Substitutions in a nanobody against an Acetobacteraceae histidine kinase

The target is a histidine kinase from Acetobacteraceae, or possibly one domain of it: MQINRRSASEASLVQDGRELLDLTAVEAGEAEFAQLLDRLEAWLAMAGGAPRIALAYREGLLGQVEADLPLQLLVVEEDPHDDPPLRLLRRSVPAGPAALEAMLAVTERRLQAQPGRAP

The starting binder is a nanobody: ELQLVESGGGLVQAGGSLTVSCAASGFTFSDYTMGWSRQAPGKERELVAAISDLLILAYADTVKGRFTISRDNAKNTLYLQMNSLKPEDTAMYYCAASTRVEALLFAGEFDYWGQGTQVTVSG

Co-folded model of the target and the binder:
């Protein structure tokens, strides 16, 4: 199944060349409709699994973030030894299941290469 | 407690028109994706039409151009206007609700269901 985008306000759900559903934005803006379609396509691509998020921390800093669905990531950091001791990090994360898989593949190779990972 | 109550079903001749309604209570109606599904004897339940909280509409290809979904958020009521009815439209029609926009694509993504109202189209 895939979504075929016909215009800024119209799309179809298609399976095996057959249109199953017609989707129309009557009052939603073009950007809102496109974002909804991105979310629905990401959901279709997950093959019924739970949506995932992957975050990398390196040397105490938030690095790469990948997710199956588009999301707003809010990270609240509270450490009384920091100045300021309370911080809020905001990051818009687009849907990127392929990028998430690539991140996992790299990480799995690095895990297997670690000295303490031998059977 | 969330409740969905359908009404307006009945017997109608082919080519005729009928409106079914769904009265909703126990939740913030305007925040939900709402939809109509139908099930004919011996068939699986299928999505007929859905409408999101942002007024994005979905119609099954088989009803596009004949059926109109609408919502009245002030009355907590969902409607389905059915025109040019065919014997193939004979089914139990169910009102459904979800907080997830994925329900625009699949009846299985609705979390709450009414008891249904029967629509019978005779040739």
């Amino acid at each position: 199944m895939q979504i075929n985008r016909r215009s800024a306000s119209e799309a179809s759900l298609v399976q095996d060349g057959r249109e199953l559903l017609d989707l129309t934005a009557v009052e939603a803006g073009e950007a809102e409709f496109a974002q909804l379609l991105d979310r629905l396509e990401a959901w279709l691509a997950m093959a019924g699994g739970a949506p995932r998020i992957a975050l990398a921390y390196r040397e105490g800093l938030l690095g790469q973030v990948e997710a199956d669905l588009p999301l707003q990531l809010l990270v609240v950091e509270e450490d009384p030894h920091d100045d300021p001791p309370l911080r809020l990090l905001r990051r818009s994360v687009p849907a990127g299941p392929a990028a998430l898989e690539a991140m996992l593949a790299v990480t799995e190779r690095r895990l297997q290469a670690q000295p303490g990972r031998a059977p | 407690e969330l409740q969905l109550v359908e009404s307006g079903g009945g017997l109608v001749q082919a080519g005729g028109s009928l409106t079914v309604s769904c009265a909703a209570s126990g939740f913030t109606f305007s925040d939900y994706t709402m939809g109509w599904s139908r099930q004919a004897p011996g068939k699986e339940r299928e999505l007929v039409a859905a409408i999101s909280d942002l007024l994005i509409l979905a119609y099954a290809d088989t009803v596009k151009g004949r059926f109109t979904i609408s919502r009245d958020n002030a009355k907590n009521t969902l409607y389905l206007q059915m025109n040019s009815l065919k014997p193939e439209d004979t089914a139990m029609y169910y009102c459904a609700a979800s907080t997830r926009v994925e329900a625009l694509l699949f009846a299985g993504e609705f979390d709450y269901w009414g008891q249904g109202t029967q629509v019978t189209v005779s040739g």

The site combines a target strand, E19 to A25, the loop after it, and a helical face bearing F33, L36, R39, L40, W43 and L44. The binder's CDR2 pairs with the strand through backbone hydrogen bonds, while its CDR3 lies against the helical face. Residues are numbered sequentially along each chain, not by an antibody scheme. All structures and effects on binding here come from computation, not experiment.

The first step is T33V, in CDR1, and the predicted verdict is improved binding. Valine replaces a hydroxyl with a methyl group, but neither residue holds a steady contact with the target. Binder V101 gains packing against target L40, so the benefit may be indirect. This variant becomes the current lead.

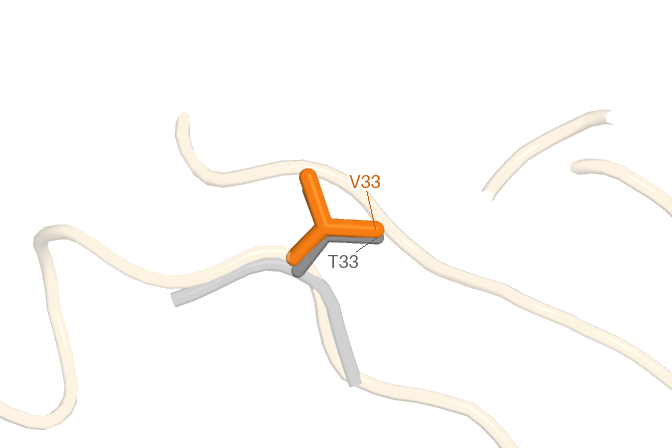
Binder T33V, with the old side chain gray and the new one orange; target residues, blue in the close-ups, are too distant to appear here. These views use one predicted model apiece and draw its polar contacts as dashes; a bond that most other predictions lack is treated as absent in the text.

Next comes L55G/Y59L, in CDR2, which in silico should raise affinity. Binder L55 packs against target E27 and makes a backbone hydrogen bond to target V26; G55 bonds to the backbone of both. Binder position 59 keeps its backbone bond to target D22, while binder I56 and A58 lose packing against target A25 and L23, respectively. Glycine's flexibility may suit the target loop, though neither substitution is tested alone. Both are carried forward.

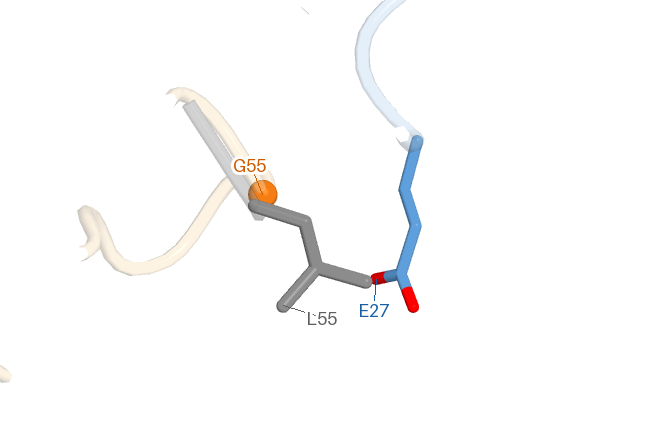
Binder L55G beside target E27.

The CDR3 mutant L105F/F106W is classified by prediction as strongly affinity-reducing. Binder position 105 keeps target L40 but trades L23 and L44 for L36, and position 106 keeps target W43 but loses M1 and L44. The larger rings appear to fit this hydrophobic patch poorly, and a salt bridge gained between binder E102 and target R39 does not compensate. The current lead stays.

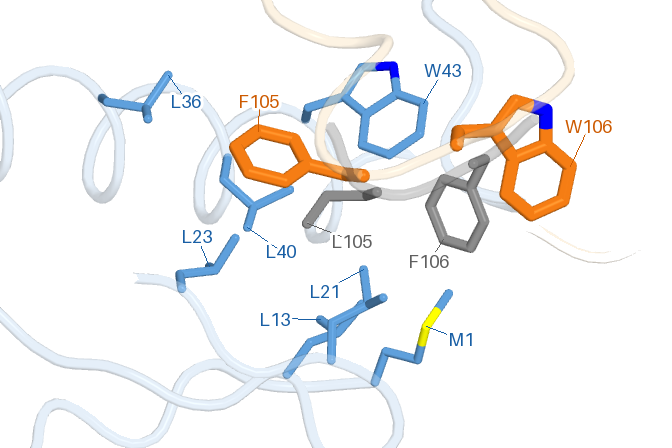
Binder L105F/F106W among target M1, L13, L21, L23, L36, L40 and W43.

For I56L/L57I, in CDR2, the computed verdict is worsened binding. Binder position 56 still meets target F33 and L36 but exchanges A28 for L23, and binder L104 loses target L36. Position 57 keeps its contacts. The altered branching at 56 may disturb the packing, although a cost at 57 cannot be excluded. Neither is kept.

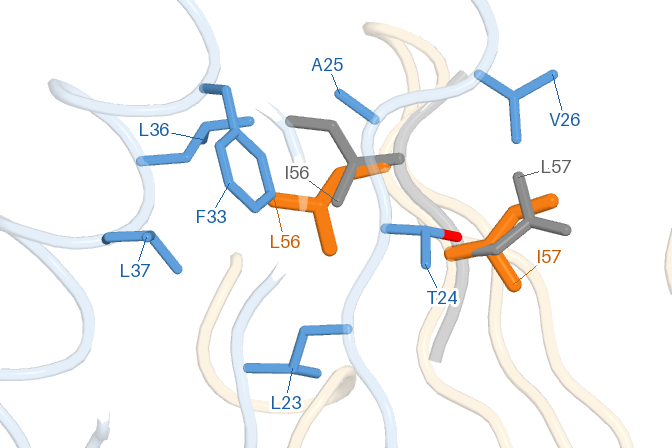
Binder I56L/L57I with target L23, T24, V26, F33 and L36.

In silico, G55D/E102Q should leave affinity about the same. Binder D55 loses the backbone bonds to target V26 and E27 and only grazes target T24 and V26, while binder L54 loses its bond to target A28. In CDR3, Q102 rests against target W43 as the glutamate does. The contacts do not explain why these losses cost so little. The current lead is unchanged.

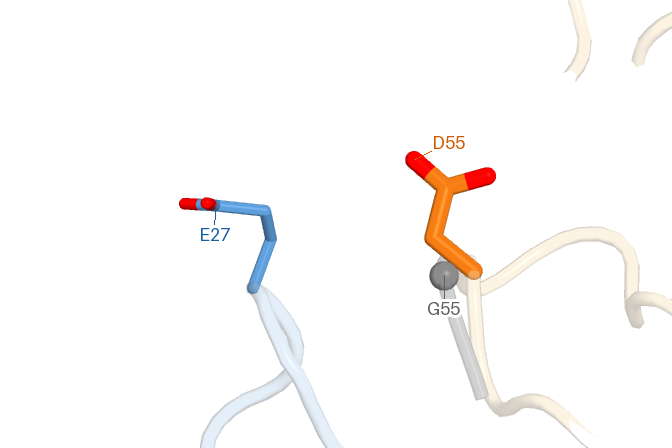
Binder G55D beside target E27.

The CDR3 mutant L104I is predicted to be affinity-reducing. Its side chain shifts from target L36 to L40. Since leucine and isoleucine match in size and are similarly hydrophobic, shape probably matters against this helix. The binder keeps L104.

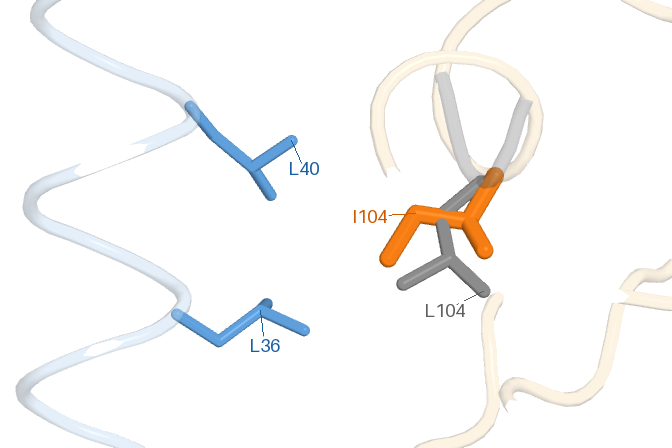
Binder L104I with target L36 and L40.

For I56Y/A58K, in CDR2, the predicted verdict is much worse binding. In the current lead, I56 nestles among target A28, F33 and L36, and A58 just brushes target D22 and L23. The variant cannot be placed reliably, so crowding by the two larger side chains is only a possible explanation. Both are discarded.

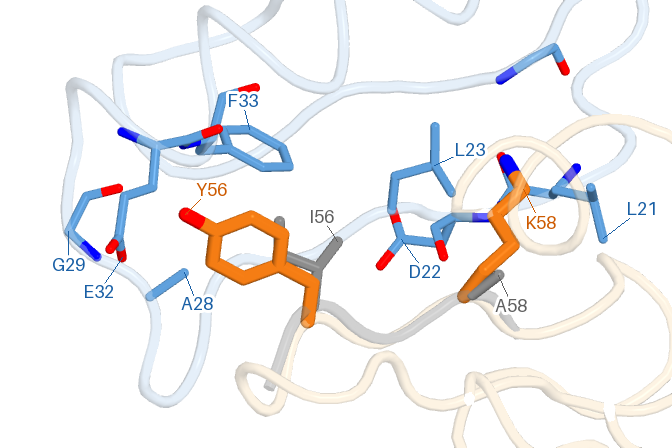
Binder I56Y/A58K laid onto the current lead's pose, near target L21, D22, L23, A28 and F33.

In silico, L57D/E109D should lower affinity. Binder position 57 retains its backbone bond to target T24 and its packing against target V26, and position 109, in CDR3, still meets target W43. With the partners unchanged, the cause is unclear; a carboxylate may simply be a poor neighbor for the nonpolar valine. The current lead stays.

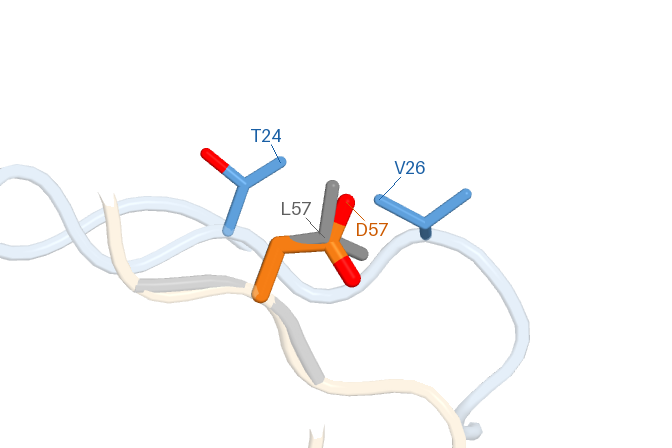
Binder L57D with target T24 and V26.

The mutant E102D is computed to be affinity-reducing. The shorter binder side chain still packs against target W43 and even adds a hydrogen bond to it, so the contacts do not account for the loss. An extra hydrogen bond need not mean a better interface, and E102 is retained.

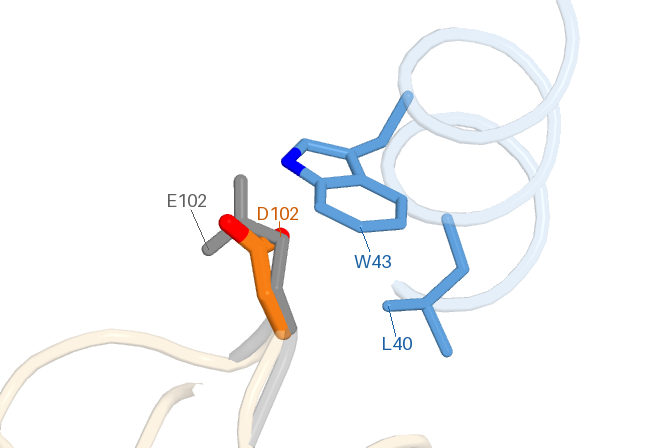
Binder E102D with target L40 and W43.

For S52D/V101F, the predicted verdict is improved binding. In CDR3, F101 keeps the valine's contacts with target L36, R39 and L40 and extends to W43, to which binder E102 now also forms a hydrogen bond. In CDR2, S52 has no steady contact and D52 only skims target L36. Broader coverage of the helix by the ring is a plausible cause, but the two effects are not separated. Both substitutions join the current lead.

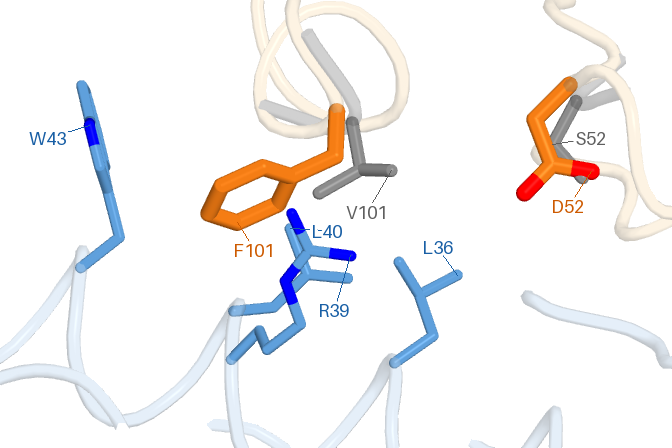
Binder S52D/V101F with target L36, R39, L40 and W43.

In silico, L54Y/E102M should weaken binding. Binder Y54, like the leucine, bonds to the backbone of target A28 and lies against target E32. Binder M102 still touches target W43 but loses the hydrogen bond. That loss may contribute, though E102D shows that such a bond is no guarantee of benefit, and the tyrosine may have its own cost. Neither is kept.

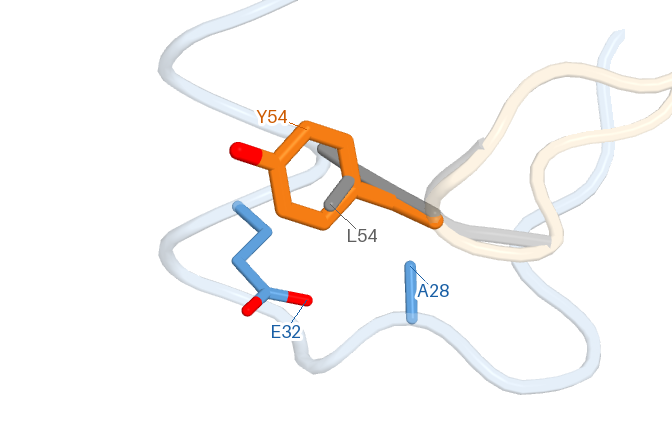
Binder L54Y with target A28 and E32.

The CDR2 mutant G55M/L57D is predicted to be strongly affinity-reducing. The binder adopts a different pose, in which these positions lose their backbone bonds to target T24, V26 and E27. Binder M55 has no steady partner, and D57 only grazes target R109. Added bulk and charge together may disfavor the strand pairing. The current lead stays.

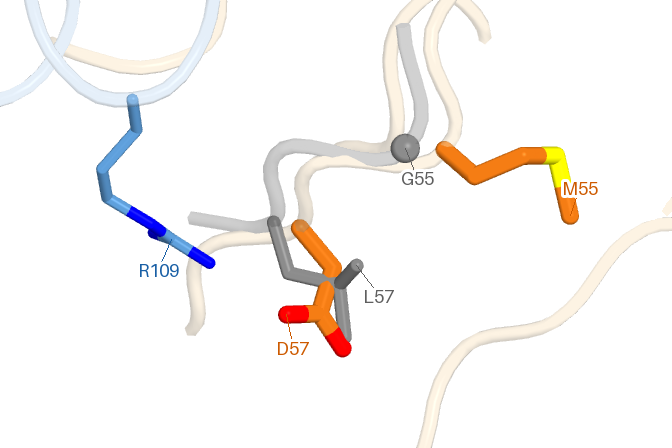
Binder G55M/L57D near target R109, with the old binder laid onto the new pose.

For D52I/A58Y, also in CDR2, the computed verdict is much worse binding. Both original residues touch only lightly, D52 at target L36 and A58 at target D22 and L23, and the variant yields no trustworthy pose. As with A58K, a large side chain may lack room beside the target strand, though neither is tested alone. The pair is dropped.

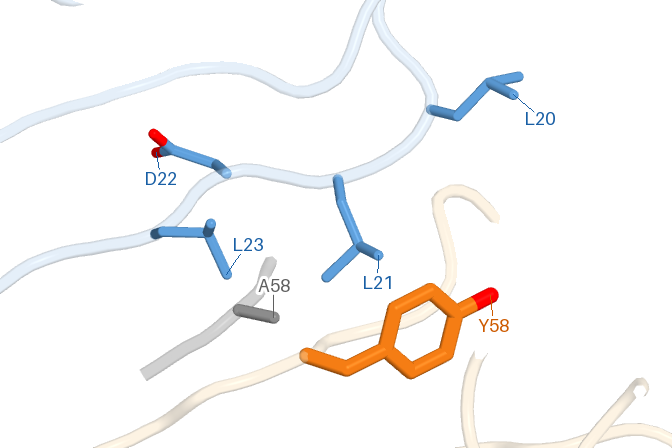
Binder A58Y beside target L20, L21, D22 and L23.

In silico, L57D/L105F should lower affinity sharply. In the current lead, L57 covers target V26, and L105 sits among target L13, L21, L23, L40 and L44. The variant's placement is too uncertain to assign contacts. Both substitutions appear in earlier unfavorable pairs, which suggests that leucine suits these nonpolar surroundings better. Both leucines stay.

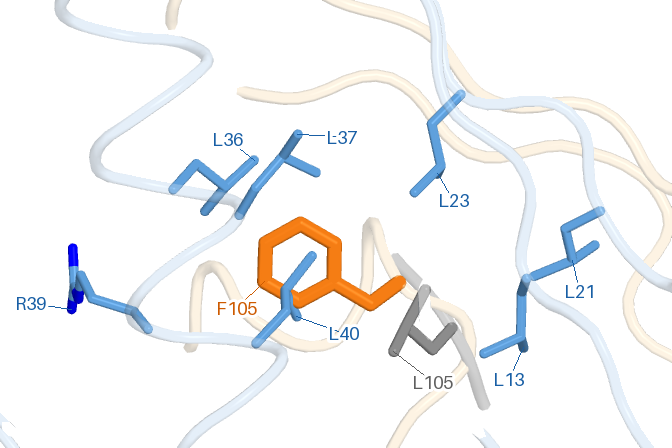
Binder L105F laid onto the current lead's pose, among target L13, L21, L23, L36 and L40.

The mutant I56Y/L59F is classified by prediction as strongly affinity-reducing. No reliable pose shows what becomes of binder I56's packing against target A28, F33 and L36, or of L59's backbone bond to target D22. Both variants carrying I56Y fare badly, consistent with a space too tight for tyrosine, although each carries another substitution. The current lead is unchanged.

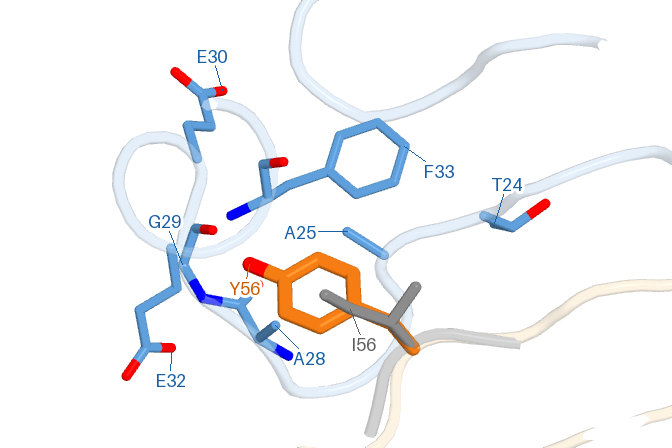
Binder I56Y laid onto the current lead's pose, near target A25, A28, E32 and F33.

The best design overall carries T33V/S52D/L55G/Y59L/V101F. It is predicted to bind far better than the starting nanobody, and its interface is modelled with moderate confidence.

Its sequence is: ELQLVESGGGLVQAGGSLTVSCAASGFTFSDYVMGWSRQAPGKERELVAAIDDLGILALADTVKGRFTISRDNAKNTLYLQMNSLKPEDTAMYYCAASTRFEALLFAGEFDYWGQGTQVTVSG

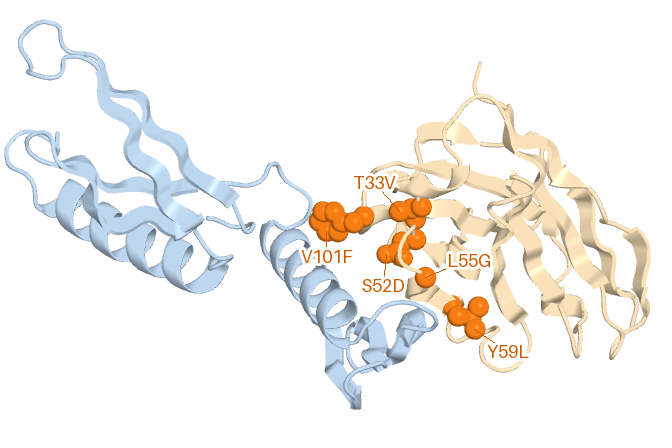
The whole final complex, with the target pale blue, the binder pale orange and the side chains that differ from the start as orange spheres.

Along the target's strand and loop, the predictions favor backbone pairing through binder L54, G55, L57, L59 and D61. Framework L47 against target L21 and a salt bridge from binder K64 to target D22 accompany this pairing but are untested. The favored CDR2 has isoleucine at 56, a nonpolar leucine at 57 and a small residue at 58. Glycine suits 55, though aspartate is tolerated there alongside E102Q.

On the target's helical face, the predictions favor hydrophobic side chains of the appropriate shape: binder F101 spanning target L36 to W43, L104 against target L36, L105 in the target's leucine cluster, and F106 against target M1, W43 and L44. Binder E102 and E109 also rest against target W43. The clearest substitutions to avoid are L104I and E102D, each tested alone. Paired substitutions also argue against bulk at binder positions 56 and 58, negative charge at 57, and enlarging 105 and 106.